Interviewer: What is the target, and where does the binder sit?

Designer: It is MdlX, a putative regulatory protein from Pseudomonas. A two-helix minibinder lies across a largely helical site with both hydrophobic and charged side chains. Every structure and outcome here comes from computation, and no affinity is measured.

Interviewer: The target sequence is: MATVLRGTDMDQLAELVWLLAQFQGKPNARAAILQAVAAFLDAEFVASFVWDKSEGRSIDPLAFNMESQFIEAYQKHFYQVDLVTPIMREVRAPARVDCHVPRSAMLKSEFYNDFLQPADMEHGLNVFFFDGDRDIGDLRVWRSKGSKPFSEREERLLSTLQPYVQKAFSPAPTLSQRLSLREAEVAELVAQGASDKEVARRLDIAFSTVRTHLKNAMAKLECQNRTQLARCL

The starting binder is: MSHIDYLFMLVNETLRKLMQFIQALKAFQRDLNYYLEQGDEEAYRDAVRAYRKMMRAYRRYMRAYNKFYRAL

In silico complex, binder last:
Amino acid sequence: MATVLRGTDMDQLAELVWLLAQFQGKPNARAAILQAVAAFLDAEFVASFVWDKSEGRSIDPLAFNMESQFIEAYQKHFYQVDLVTPIMREVRAPARVDCHVPRSAMLKSEFYNDFLQPADMEHGLNVFFFDGDRDIGDLRVWRSKGSKPFSEREERLLSTLQPYVQKAFSPAPTLSQRLSLREAEVAELVAQGASDKEVARRLDIAFSTVRTHLKNAMAKLECQNRTQLARCL
Amino acid sequence: MSHIDYLFMLVNETLRKLMQFIQALKAFQRDLNYYLEQGDEEAYRDAVRAYRKMMRAYRRYMRAYNKFYRAL
């Protein structure tokens, strides 16, 4: 009972969800989010890629607590012999590598013997994030051989975070994609200094409708006041 | 449903409530700024009262959840 959920887990999850909500649609959110999630998982080695279906390979690397030469070696060669990623990507949920990649296959592989083992990347936990069928990033974390393996606890905790990380990893839409036509019309006039009454008059809509459109526009742009709104437009 | 599954169902529900609260808080801050800019003092005070009510409800929910969770 208690070993699956620790006394601090809910507080840490709440802090992470708060953080994820702050980074939604922000530049460089991927790196900050991955560091925070990896720290929560007590990961020793952290990598993140985006799976490219057309080439069947990992692109856009980010890594923490790894020498750059390992990422270079992976991108030059070891991605071709990576037996782990194709299997784990199909799980579509957080999963321990040793639960899905047969140990005998791992021990025979070039990937394990020439890449993972020399780097002391023994116990793996993966999750791949999607927007529909589109890959939008992943988290591939490892612990050393001498460390405690990941358990069902980490899988389940990461599962609870997965929807929020996927939302945060989604690219920010363009301004035209973020605002409806009406929202954009209202926001533009307000940014130019028009009052709500003046906007209502100019657009021939109800005052309450102006408030609704402006409220929705500011929510979509994550603006807290008119000054911020003018900056976003 | 296993005991572990039930616990994580409660965790998931709590995180959904938290996200709803965060979104409401963001919307609420925008409303306050809007009413201040318009000089609508009555709407501003009403919004502050609604915020306090929302915070009390959220704190009650989190206390009840934490008490239940720790008793398991």

Judge the R16Y, R70L variant: does binding drop?

Designer: Yes, predicted binding drops. In the starting binder, R16 makes a backbone hydrogen bond to target Y164, and R70 grazes target G7. The variant cannot be placed reliably, so contacts do not reveal which mutation hurts.

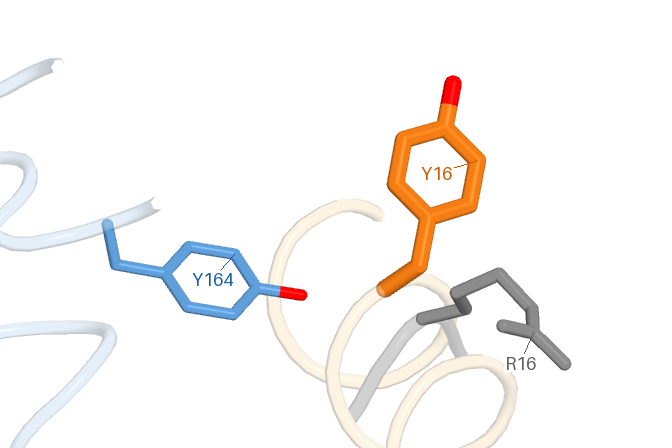
R16Y beside target Y164, with the old side chain gray, the new one orange and the target blue. Here and below, any dashes link polar atoms that lie close in one sampled model; only those that persist from model to model count as bonds in the text.

Interviewer: Is the F8D, R16Y variant a poorer binder than the starting design?

Designer: Yes, far poorer in the prediction, with no dependable pose. Binder F8 nestles among target V4, L5, R156, L157 and T160. Burying a short, charged aspartate there is probably costly, though R16Y may contribute.

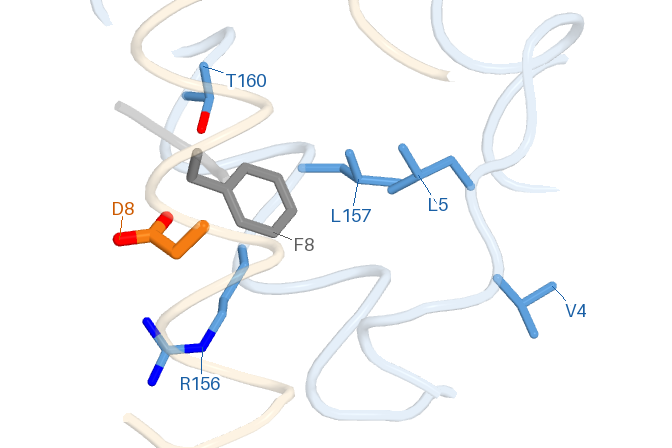
F8D among target V4, L5, R156, L157 and T160.

Interviewer: Is the H3Y, L7V, N12F variant likely to gain or lose affinity?

Designer: Likely to lose a great deal, and its placement is uncertain. Binder H3 has no stable partner, L7 rests on target L5, and binder N12 skims target T160 and Y164. Valine may fall short or phenylalanine may crowd the surface.

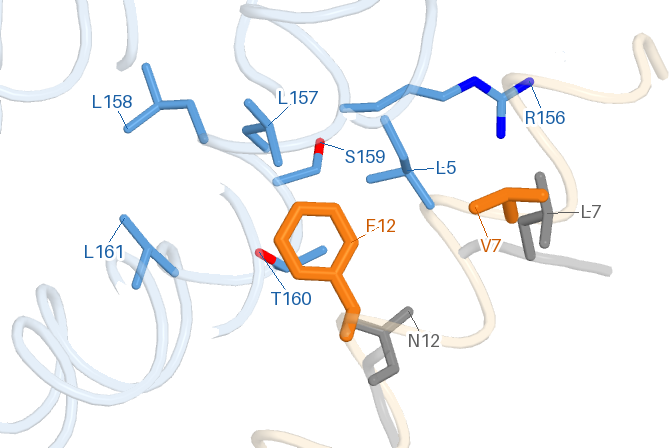
N12F and L7V laid onto the earlier pose, with target L5 and R156 through L161.

Interviewer: Judge N12D with R30L: does binding drop?

Designer: No, predicted binding climbs, making this the current lead. Binder R30 touches target A219, whereas leucine reaches target M218 and Q224 too. Binder position 12 only brushes the target either way. Broader packing is a plausible cause, but neither mutation is isolated.

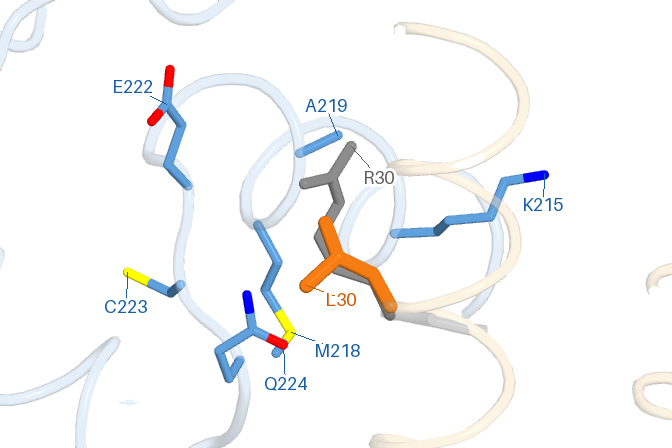
R30L with target K215, M218, A219, E222, C223 and Q224.

Interviewer: Is V11L, A27T, E37D a poorer binder than the current lead?

Designer: Yes, it is modelled as much poorer, without a trustworthy pose. Binder V11 fits against target L5, M10 and T160, where leucine may be too large. But binder A27 lies near target K215 and binder E37 rests on target R226, so the blame could be shared.

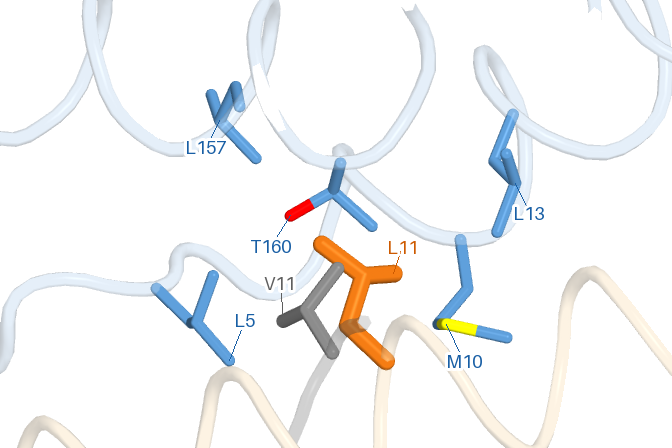
V11L among target L5, M10, L13, L157 and T160.

Interviewer: Assess T14Y with Y69T: a gain or a loss of affinity?

Designer: A large predicted gain, and both mutations carry forward. Binder Y14 keeps threonine's contact with target M10 and adds target A14. Binder T69 gives up tyrosine's contacts with target L5 and M10, while binder I4 gains target T3 and L5, and binder F21 gains target W18. Removing the bulky Y69 may let the binder settle differently, though either mutation could be responsible.

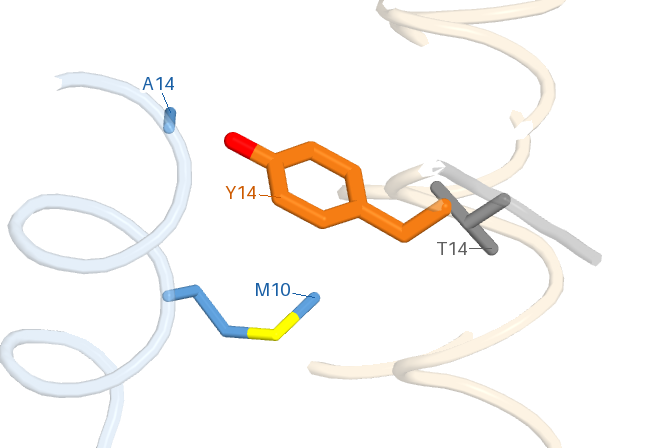
T14Y beside target M10 and A14.

Interviewer: Judge Y14N, L30F, E42D: does binding drop?

Designer: Yes, predicted binding drops steeply. Binder N14 lets go of target M10 and A14, and binder F30 trades target A219 for K215. The salt bridge from binder E42 to target R211 also disappears, perhaps because aspartate is one carbon shorter.

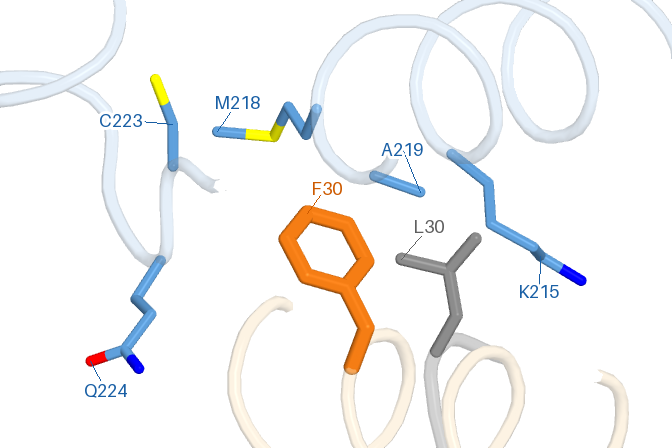
L30F with target K215, M218, A219, C223 and Q224.

Interviewer: Is L30R with K53R poorer than the current lead?

Designer: No, it is predicted to be about equivalent, so the lead stays. Binder R30 keeps leucine's partners, adding target C223 and a backbone hydrogen bond to target Q224. Arginine's hydrocarbon stem can apparently stand in for leucine. Binder position 53 has no lasting contact either way.

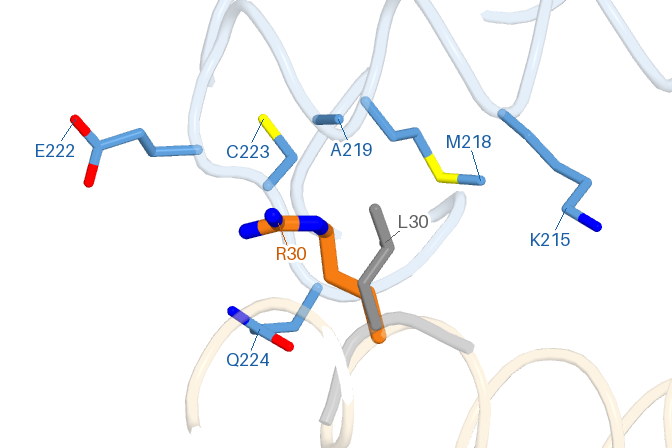
L30R with target K215, M218, A219, E222, C223 and Q224.

Interviewer: Is L30R with L32Y likely to gain or lose affinity?

Designer: Likely neither; predicted affinity holds, and the lead is unchanged. Binder R30 again adds target C223, and neither side chain at binder position 32 engages the target. Binder E37 gains a salt bridge to target R226 while binder Y34 leaves target K215, possibly an even trade.

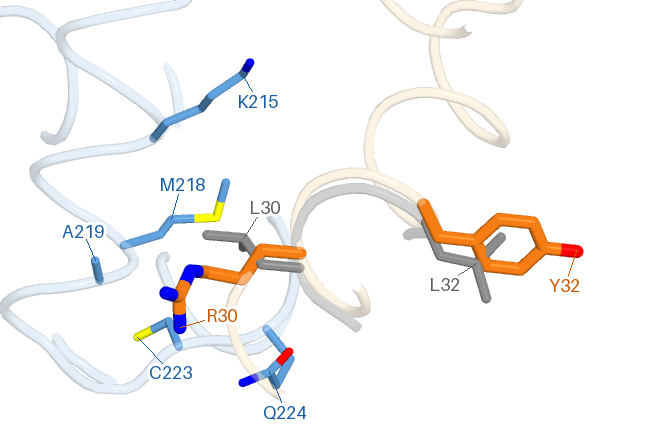
L30R and L32Y with target K215, M218, A219, C223 and Q224.

Interviewer: Judge Y14T, L30R, L32Y: does binding drop?

Designer: No, computed binding climbs, and this becomes the current lead. Only Y14T separates it from the previous variant, so threonine is favored here, despite keeping target M10 and losing target A14. Binder Y65 gains a hydrogen bond to target D11, and binder L72 reaches target L5. The smaller residue may let the second helix approach. This also hints that Y69T drives the earlier large gain.

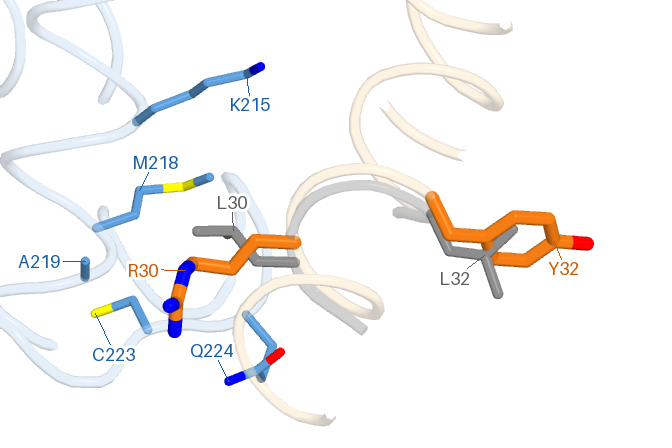
L30R and L32Y beside target K215, M218, A219, C223 and Q224.

Interviewer: Is Q29H, E37L, F68W a poorer binder than that lead?

Designer: No, it is modelled as comparable and is not kept. Binder H29 loses a faint touch on target Q224. Binder L37 exchanges the salt bridge for packing against target L214, M218, N225 and R226. Binder W68 retains target M10 but swaps target L5 and R6 for G7. Gains and losses may cancel.

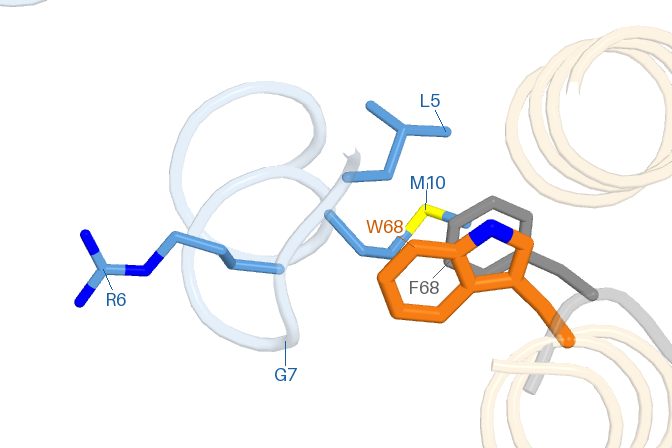
F68W with target L5, R6, G7 and M10.

Interviewer: Assess D12E with K26Y: a gain or a loss?

Designer: Likely neither; affinity is expected to hold, and the lead stands. The longer binder E12 rests against target T160. Binder Y26 loses lysine's hydrogen bond to the target A21 backbone and its salt bridge to target E222. Those bonds may be dispensable, or new packing may compensate.

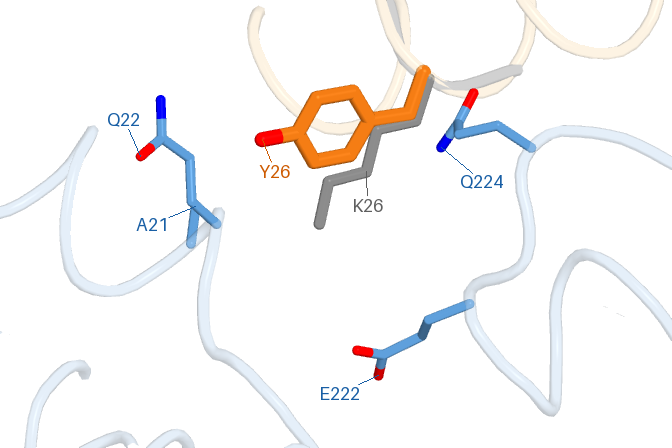
K26Y with target A21, Q22, E222 and Q224.

Interviewer: Judge F21I with E42K: does binding drop?

Designer: Yes, it is predicted to drop sharply. Binder I21 loses the aromatic contact with target W18. Binder K42 loses the salt bridge to target R211, putting a positive charge where a negative one fits. Either could matter, though both variants that replace E42 fare badly.

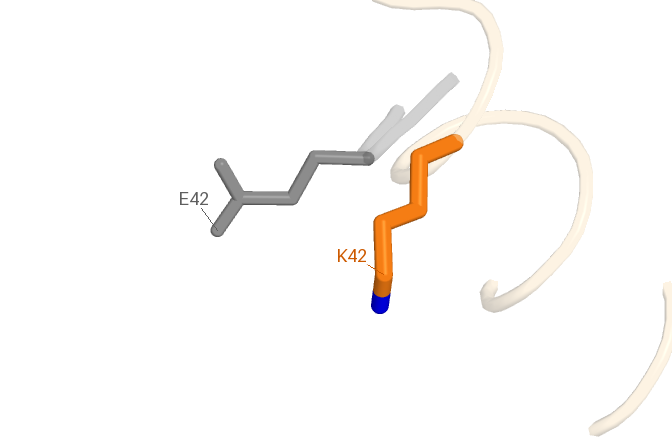
E42K with the old binder laid onto the new pose, and no target residue close enough to draw.

Interviewer: Is D12N, Q23K, K53R poorer than the current lead?

Designer: No, predicted binding is about the same, so nothing carries forward. Binder N12 skims target T160 and Y164 as aspartate does, binder K23 loses a glancing contact with target Q24, and binder R53 stays unengaged. The charge at binder position 12 seems unnecessary here.

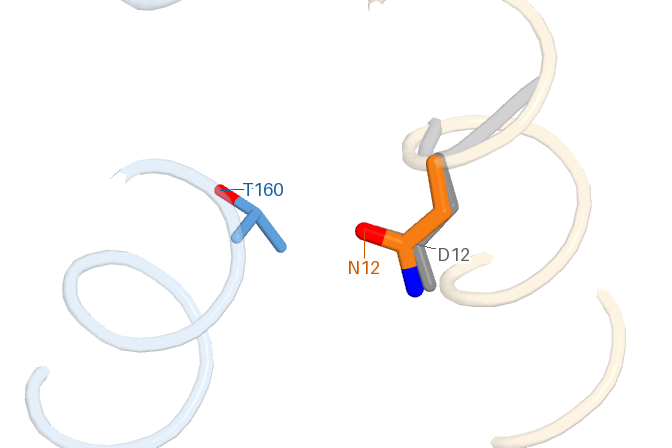
D12N beside target T160.

Interviewer: Is Y34E with A43E likely to gain or lose affinity?

Designer: Likely neither; computed affinity holds, as does the lead. Binder Y34 hydrogen-bonds to target D196. Glutamate instead bridges to target R226 and touches target M218, but sits near the like-charged D196. Binder E43 turns a slight contact with target R211 into a salt bridge. Repulsion may offset the new attractions.

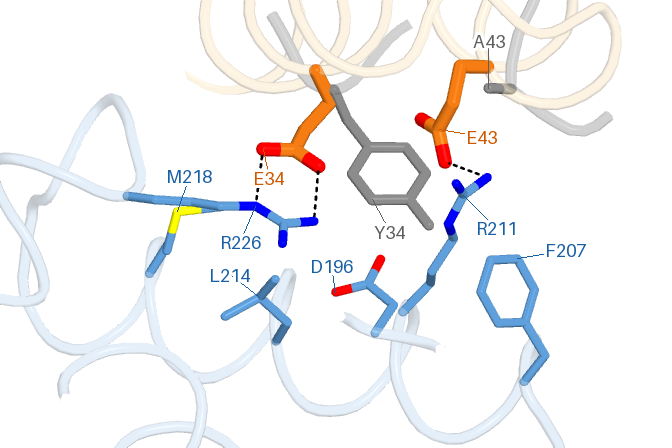
Y34E and A43E with target D196, F207, R211, L214, M218 and R226.

Interviewer: Judge V11H, Y34Q, Y65N: does binding drop?

Designer: Yes, predicted binding falls a long way, and no reliable pose emerges. Histidine puts polar bulk where binder V11 meets target M10 and T160. The variant also removes binder Y34, which contacts target D196 and R211, and binder Y65, which contacts target M10 and D11. These effects cannot be separated.

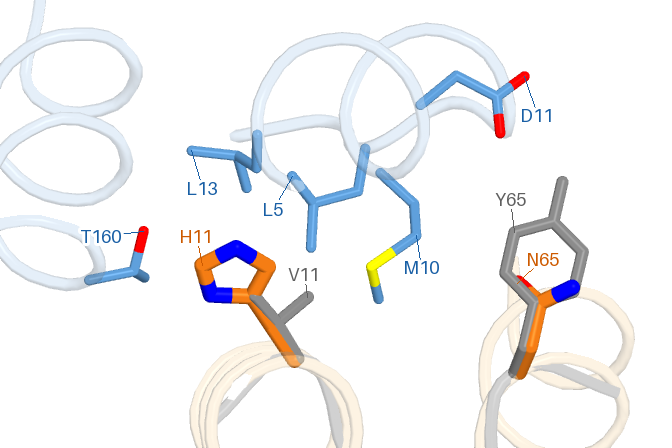
V11H and Y65N laid onto the earlier pose, with target L5, M10, D11, L13 and T160.

Interviewer: Which design is best overall?

Designer: The lead from Y14T, L30R, L32Y, which is predicted to bind far better than the start. Binder positions 14 and 30 are back to their original residues, leaving N12D, L32Y and Y69T. None makes a substantial target contact, so their benefit is probably indirect.

Its sequence is: MSHIDYLFMLVDETLRKLMQFIQALKAFQRDYNYYLEQGDEEAYRDAVRAYRKMMRAYRRYMRAYNKFTRAL

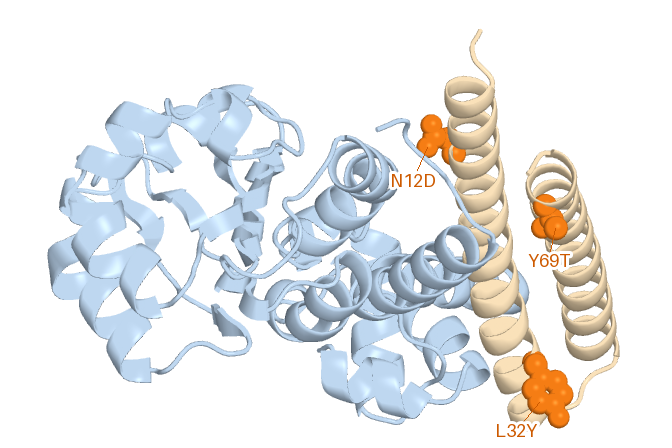
The final complex, with the target pale blue, the binder pale orange and side chains that differ from the start as orange spheres.

Interviewer: What does this target want from a binder?

Designer: The predictions favor a hydrophobic stripe along the first helix. That means binder I4, L7 and F8 around target L5; a compact binder V11 against target M10 and T160; and binder L15, L18, M19, F21, I22 and L25 across target V17, W18, A21 and Y164. On the second helix and tail, binder Y65, F68 and L72 cover the patch around target L5 and M10. Threonine is preferred over tyrosine at binder position 14, and probably at 69.

They also favor acids facing the target's basic residues: binder D5 with target R156, binder D31 and D46 with target K215, and binder D40 and E42 with target R211. Binder position 30 accepts leucine or arginine, and positions 26, 34 and 37 show some tolerance.

The warnings come from combined mutations, so each is tentative. The predictions favor a binder that avoids a charge at 8, anything larger than valine at 11, a bulky ring at 12 or 16, loss of the ring at 21, and a shortened or reversed charge at 42.